Mutating a minibinder against a Bacillota helix-turn-helix protein

The starting design is an 85-residue minibinder whose three helices lie against a mostly helical surface of its target, a helix-turn-helix domain-containing protein from Bacillota. All structures and binding outcomes here are computed predictions, with no experimental measurements behind them.

Target sequence: MRLSEEDKKCIKILYRNGLNVKETEKLLNNDFSKDAIKKHIYRHLNEFRNEHIINISLNKNKLKKEFKNIIKNNF

Starting design: SIAKLLKSRLPRSLKRAMKMLAKADPDDEEEFDEIMSEINIMLVLLRILSEEGDKKFVKKAEKVVKAIMKAAAKKFGIDDDDDDD

The two are predicted to dock like this:
């Protein structure tokens, strides 16, 4: 299936927030392949690459922090 | 809208994480990594949705995500010093 305009907007938001192609595919649950998502990112979202990379690191740190908070509250 | 689409997808990610967690072998690193990836997705979605302004939905969903994270911590033996590796 082809990417709708709504799908393209969704890919943009997810990419800017640090989600990769596999994670984005899980959320979109469409018939298009990982290749369709990957091509869209490569062709149209290059200007957000630095934001994407930064948010990957921030997401990792947030995950660690949230587990630390949950474990602390569990004691 | 984008917010509406992402709101509709969060329950799917919640269900997938709970299903994987129920079936997971505590010693299986691949299952651990997949569950962490699902939790990452859910936390990112909650961040996006919080910025879009549906605070009641986000607050309710946060409770479920934190419950999933608590269950994962108990099953896999996560403590506050384990994450640096």
């Amino acid at each position: 299936m082809r990417l709708s305009e709504e799908d393209k907007k969704c890919i943009k938001i997810l990419y800017r927030n640090g989600l990769n192609v596999k994670e984005t595919e899980k959320l979109l649950n469409n018939d298009f392949s990982k290749d369709a998502i990957k091509k869209h990112i490569y062709r149209h979202l290059n200007e957000f690459r630095n934001e994407h990379i930064i948010n990957i690191s921030l997401n990792k740190n947030k995950l660690k922090k949230e587990f630390k908070n949950i474990i602390k509250n569990n004691f | 809208s984008i917010a509406k689409l992402l709101k509709s997808r969060l329950p799917r990610s919640l269900k997938r994480a709970m299903k994987m967690l129920a079936k997971a072998d505590p010693d299986d690193e691949e299952e651990f990594d997949e569950i962490m990836s699902e939790i990452n997705i859910m936390l990112v979605l909650l961040r996006i949705l919080s910025e879009e302004g549906d605070k009641k939905f986000v607050k309710k969903a946060e409770k479920v995500v934190k419950a999933i994270m608590k269950a994962a911590a108990k099953k896999f033996g996560i403590d506050d010093d384990d994450d640096d590796d």

The binder's first helix meets target C10, I13 and L27. Its second lays nonpolar side chains against target L19, L27 and L63, with polar links to target N17, E23, K26 and N59. Its third helix and tail cover target F67, I70 and I71. Each mutant is made from the running best, initially this design, and every mutation is in the binder.

Binder E38 forms a salt bridge with target K26, L43 touches target L63, and K70 lies against target I70 while hydrogen-bonding to target N74. With E38->Y, L43->F and K70->H, is predicted binding better or worse than the running best's? Neither, it's about the same, and the mutations are dropped. Y38 rests on target K26, F43 adds target K62 and E66, and H70 loses the hydrogen bond but reaches target F75. Broader packing may offset the lost polar links.

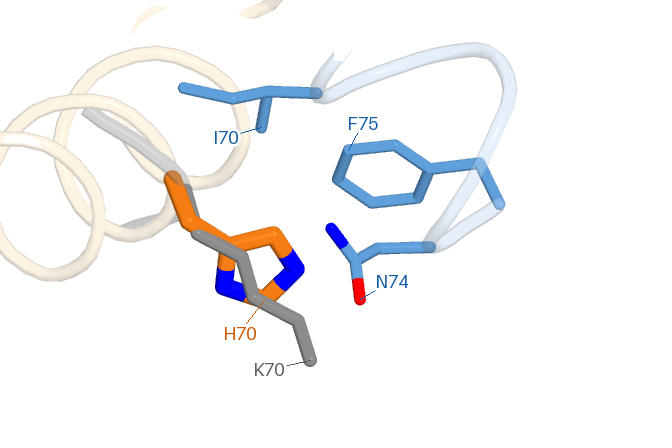
K70->H beside target I70, N74 and F75, with the old side chain gray, the new one orange and target residues blue. Dashes in these pictures mark polar contacts in a single prediction; only those that persist from model to model count as bonds in the text.

Binder L45 sits against target L27, while R12, K66 and D83 only graze the target. With R12->N, L45->M, K66->Q and D83->N, is modelled binding tightened or loosened? Seemingly neither, so the running best stands. M45 keeps target L27, Q66 meets target I70, and neither asparagine finds a lasting partner. Flexible, nonpolar methionine appears to be a fair substitute for leucine here.

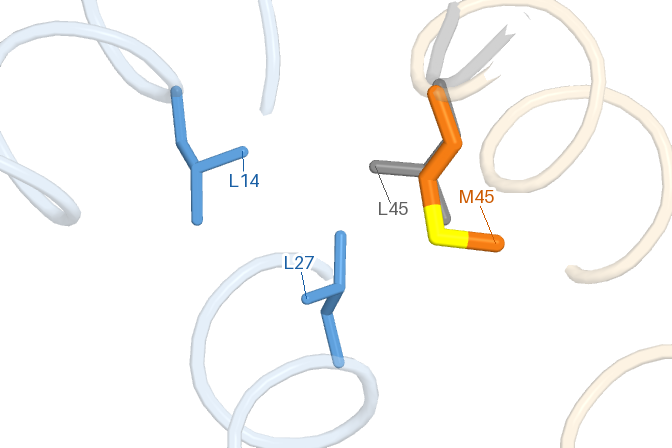
L45->M with target L14 and L27.

Binder I39 touches target L63, and R47 hydrogen-bonds to target N59 and to both the side chain and backbone of target N17. Does the mutant with I39->Y and R47->T retain less predicted affinity than the running best? Yes, far less, and it is discarded. Y39 still meets target L63, but T47 only brushes target N17 and K62. Threonine is probably too short to replace arginine's hydrogen bonds, though the tyrosine may share the blame.

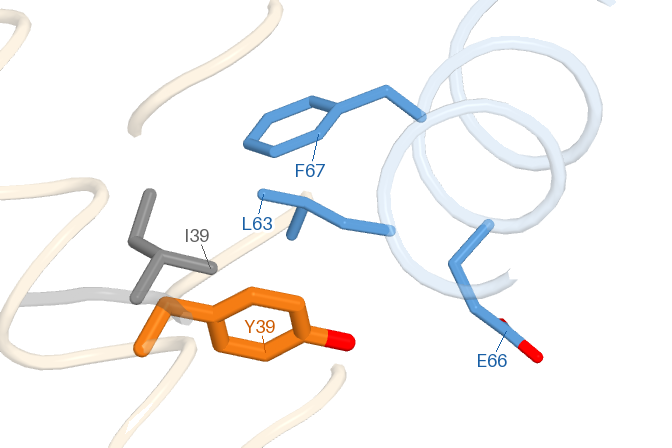
I39->Y with target L63, E66 and F67.

Binder K74 has no stable partner on the target, and D80 lies against target K68. How would computed binding shift with K74->R and D80->E? It would probably not shift, and neither is kept. R74 stays unengaged, while the longer E80 also reaches target I71. Both mutations preserve charge, which may be why so little changes.

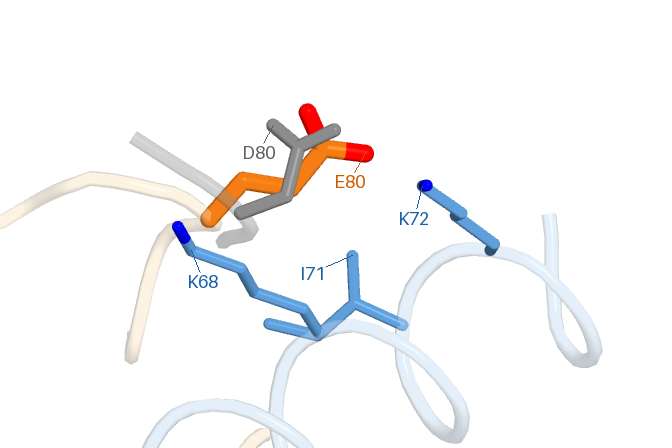
D80->E with target K68, I71 and K72.

Binder S1 has a backbone hydrogen bond with target E6, E38 pairs with target K26, K74 is unengaged, and D83 skims target K64. With S1->D, E38->Q, K74->R and D83->P, is the mutant expected to bind less or more avidly? About equally avidly, so nothing carries forward. The hydrogen bond and salt bridge go, P83 sits free, and R74 meets target F75. That salt bridge again looks dispensable.

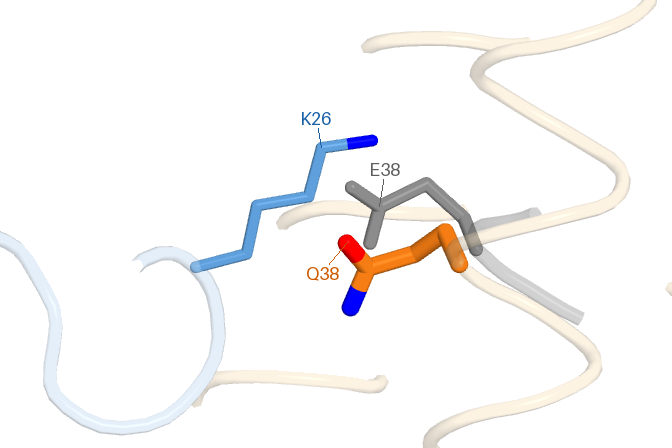
E38->Q with target K26.

Binder I2 nestles among target K9, C10 and I13, R9 hydrogen-bonds to the backbone of target L27, and R16 grazes target K26. Do I2->Q, R9->L and R16->H make predicted binding better or worse? Neither, and the running best stays. Q2 keeps target K9 and I13, L9 touches target L27 without the hydrogen bond, and H16 is out of contact. Nonpolar contact may be enough at binder position 9.

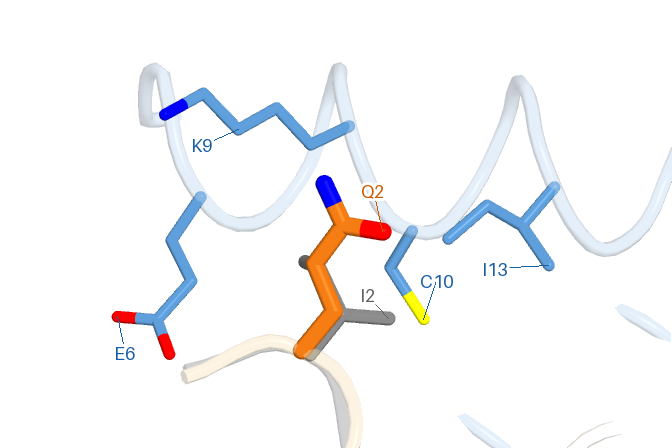
I2->Q with target E6, K9, C10 and I13.

Binder K70 touches target I70 and hydrogen-bonds to target N74, while D83 hardly reaches target K64. With K70->I and D83->Q, is modelled binding tightened or loosened? Tightened, by the look of it, and this mutant becomes the running best. Binder I70 lies against target I70 and N74 without the hydrogen bond, Q83 settles on target F67, and binder A73 gains target F75. Better cover of this greasy patch is a plausible reason, though neither mutation is tested alone.

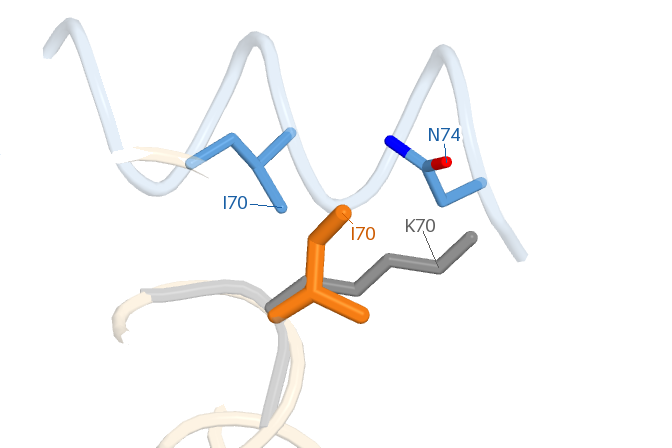
Binder K70->I with target I70 and N74.

Binder R9 hydrogen-bonds to target L27 and N29, E38 pairs with target K26, and L45 touches target L27. Does the mutant with R9->K, E38->D and L45->F retain less computed affinity? Yes, it retains less and is set aside. D38 keeps the salt bridge, and binder K9 and F45 both touch target L27, but the hydrogen bonds vanish and binder I41 loses target L27. The bulky ring may disturb the packing there.

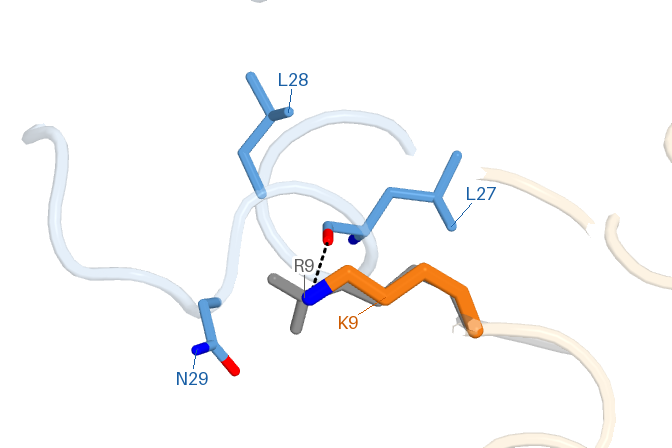
R9->K with target L27, L28 and N29.

Binder I2 contacts target E6, K9, C10 and I13, M36 touches target F67, and A73 meets target F67 and F75. How would predicted binding shift with I2->V, M36->L and A73->V? It would probably strengthen, and all three join the running best. V2 gives up target E6, L36 keeps target F67, and V73 adds target I71. Valine may fill nonpolar space that alanine leaves empty, but the gain belongs to the set.

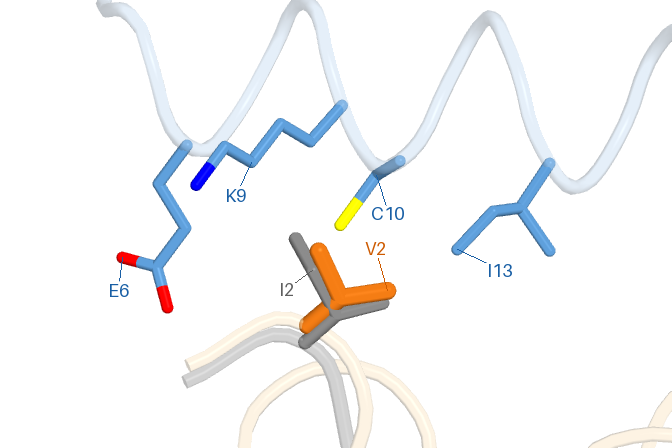
I2->V with target E6, K9, C10 and I13.

Binder L5 touches target C10, and R9 meets target L27 and pairs with target D31. Binder N40 hydrogen-bonds to target E23, and Q83 rests on target K64 and F67. With L5->K, R9->M, N40->R and Q83->F, is the mutant expected to bind less or more avidly? More avidly, and all four carry forward. K5 and R40 form salt bridges with target D7 and E23 respectively, M9 lies among target C10, L14 and L27, and F83 adds a backbone hydrogen bond with target K64. Together they seem to match positive charge to acidic spots and nonpolar side chains to greasy ones.

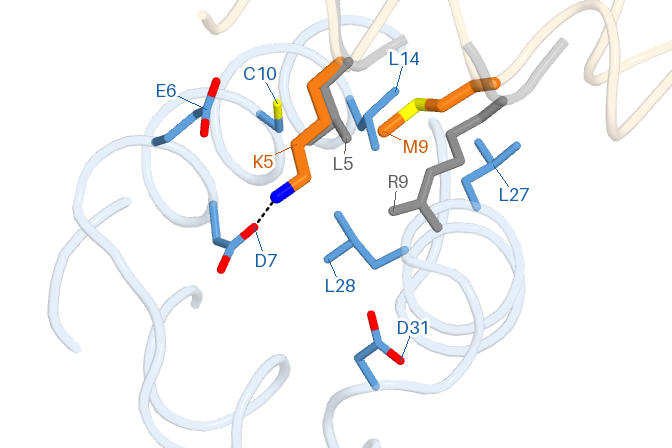
R9->M and L5->K with target E6, D7, C10, L14, L27 and D31.

Binder I39 touches target L63 and F67, R40 pairs with target E23, and V73 meets target F67, I71 and F75. With I39->F, R40->L and V73->M, is computed binding tightened or loosened? Loosened, it appears, so the running best holds. F39 and L40 both lose target L63, and the salt bridge goes. Those losses probably outweigh the added reach of M73 to target I70.

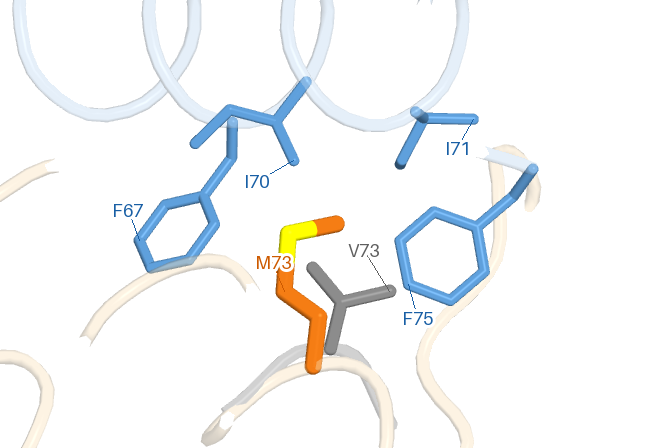
V73->M with target F67, I70, I71 and F75.

Binder K23 makes no lasting target contact, while M69 lies across target E66, F67 and I70. Does the mutant with K23->D and M69->Q retain less predicted affinity? No, it retains about the same, and is not adopted. D23 stays free, and Q69 keeps target F67 and I70, perhaps because glutamine resembles methionine in length and flexibility.

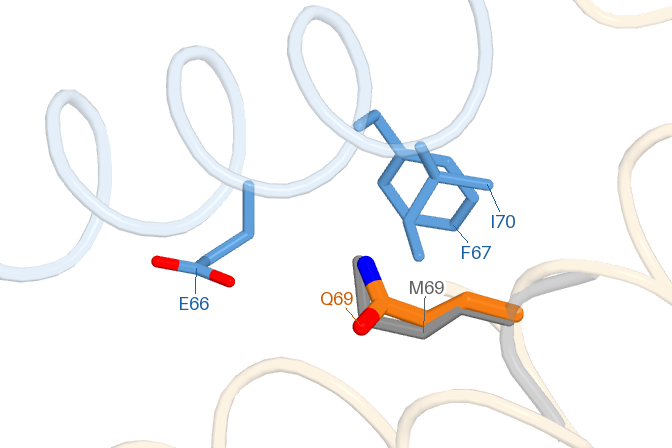
M69->Q with target E66, F67 and I70.

Binder K5 and R40 pair with target D7 and E23, while V73 and F83 flank target F67. How would modelled binding shift with K5->E, R40->P, V73->R and F83->Y? It would likely weaken sharply, and none is kept. Both salt bridges disappear, E5 faces the acidic target E6 and D7, R73 holds only target I71, and Y83 disengages. Repulsion, a proline within a helix and a charge in a greasy patch could each contribute.

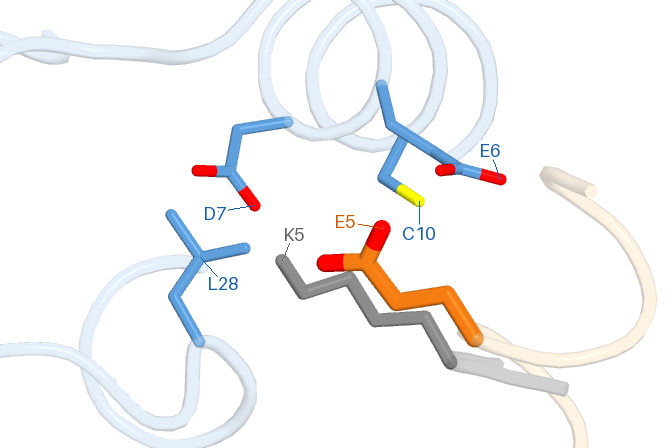
K5->E with target E6, D7, C10 and L28.

Binder V44 sits against target L19 and N59, E38 pairs with target K26, and S37 and D84 only skim the target. With S37->N, E38->F, V44->G and D84->H, is the mutant predicted to bind less or more avidly? Far less avidly, and it is dropped. G44 and H84 find no stable partner, while N37 and F38 merely brush target E23 and K26. Earlier mutants tolerate losing this salt bridge, so suspicion falls on glycine, which removes packing and can destabilize a helix.

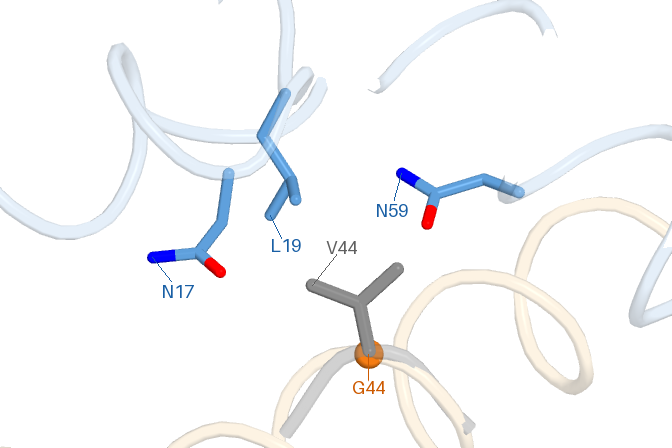
V44->G with target N17, L19 and N59.

Binder K5 pairs with target D7, M9 touches target C10, L14 and L27, I48 meets target I13 and N17, and F83 rests on target K64 and F67. Do K5->H, M9->I, I48->Y and F83->Y make expected binding better or worse? Much worse, leaving the running best in place. H5 loses the salt bridge, I9 keeps only target L27, and Y48 only target I13, although Y83 adds target K68. Thinner contact along the target helix from D7 to N17 is a likely cause.

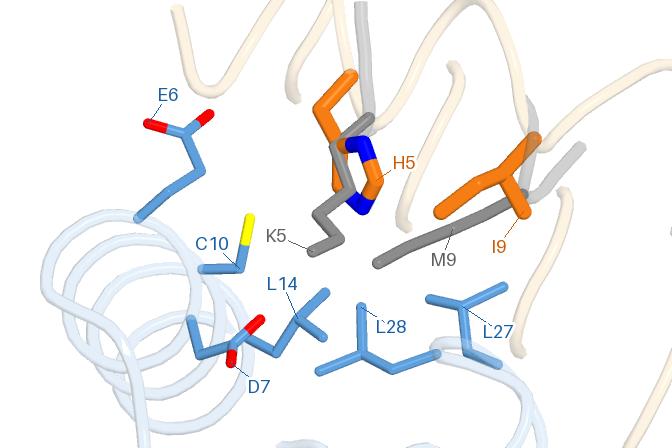
K5->H and M9->I with target E6, D7, C10, L14 and L27.

Binder K5 touches target E6 and C10 besides pairing with target D7, and A72 grazes target F67. With K5->Q and A72->K, is predicted binding tightened or loosened? Loosened, by the look of it, so both are discarded. Q5 trades the salt bridge for a hydrogen bond, and binder K72 leans on target F67 while V73 loses target I71. Either the missing charge pair or disturbed packing could be responsible.

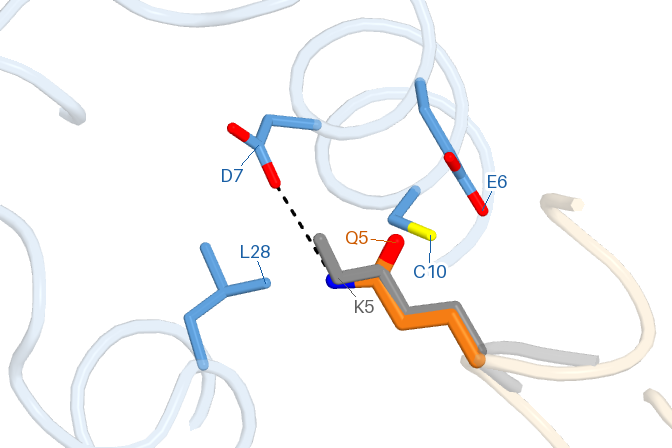
K5->Q with target E6, D7, C10 and L28.

Binder M69 spans target E66, F67 and I70, D80 touches target K68, and D85 is unengaged. Does the mutant with M69->Q, D80->E and D85->N retain less computed affinity? No, about the same, and the running best is unchanged. Q69 again gives up only target E66, E80 stays on target K68, and N85 remains free. These positions appear to tolerate modest substitutions.

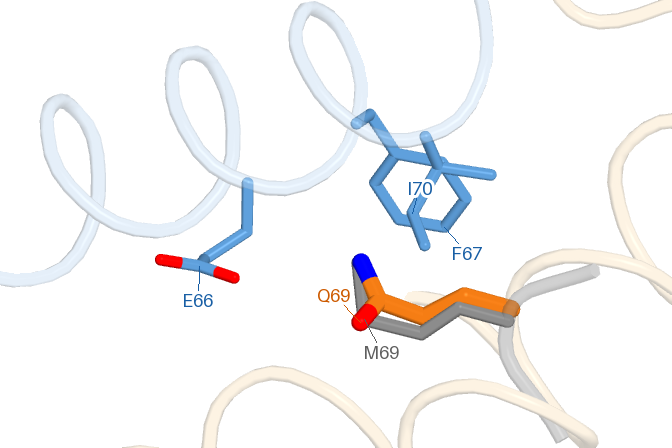
M69->Q beside target E66, F67 and I70.

Binder R47 hydrogen-bonds to target N17 and N59, M69 covers target E66, F67 and I70, and D79 skims target I71. How would predicted binding shift with R47->Y, M69->F and D79->K? It would likely weaken, and none carries forward. Y47 turns to target K62 and L63 and hydrogen-bonds to target E66, F69 exchanges target E66 for I71, and K79 stays marginal. As with threonine, losing arginine's hydrogen bonds is a plausible cost, though it is never isolated.

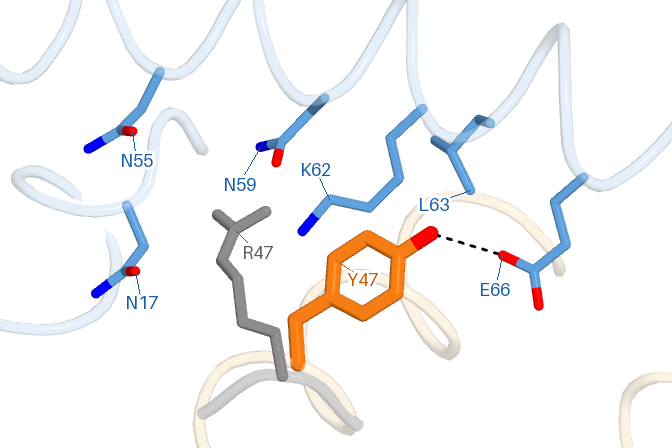
R47->Y with target N17, N59, K62, L63 and E66.

The best design overall carries I2->V, L5->K, R9->M, M36->L, N40->R, K70->I, A73->V and D83->F, the last by way of glutamine. It is predicted to bind far better than the start, with a confidently modelled interface.

Final design: SVAKKLKSMLPRSLKRAMKMLAKADPDDEEEFDEILSEIRIMLVLLRILSEEGDKKFVKKAEKVVKAIMIAAVKKFGIDDDDFDD

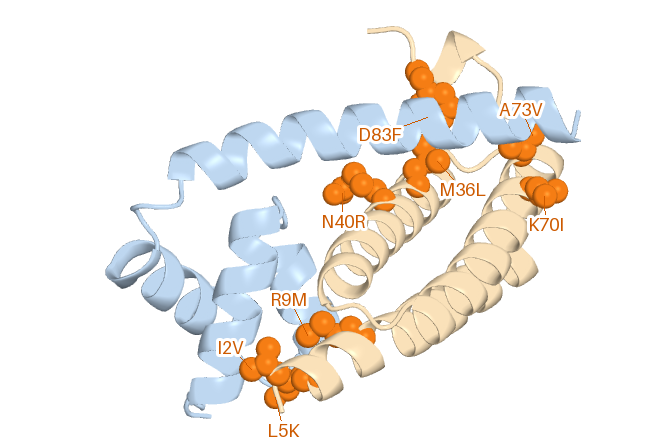
The whole final complex, with the target pale blue, the binder pale orange and side chains that differ from the start as orange spheres.

What does this target want from a binder? Because the mutations come in groups, preferences at single positions are inferences. The predictions favor positive side chains at binder 5 and 40, facing target D7 and E23, and arginine at binder 47 to reach target N17 and N59. They favor nonpolar packing from binder M9, V44 and I48, and cover for the target's F67, I70, I71 and F75 patch from binder L36, I39, I70, V73 and F83.

The predictions tolerate losing the salt bridge at binder 38, methionine at 45, glutamine at 69 and glutamate at 80. They disfavor mutants that remove or reverse the charge at binder 5, replace R40 or R47, put glycine or proline in the second helix, bring aromatic rings to 39, 45 or 48, or lengthen V73.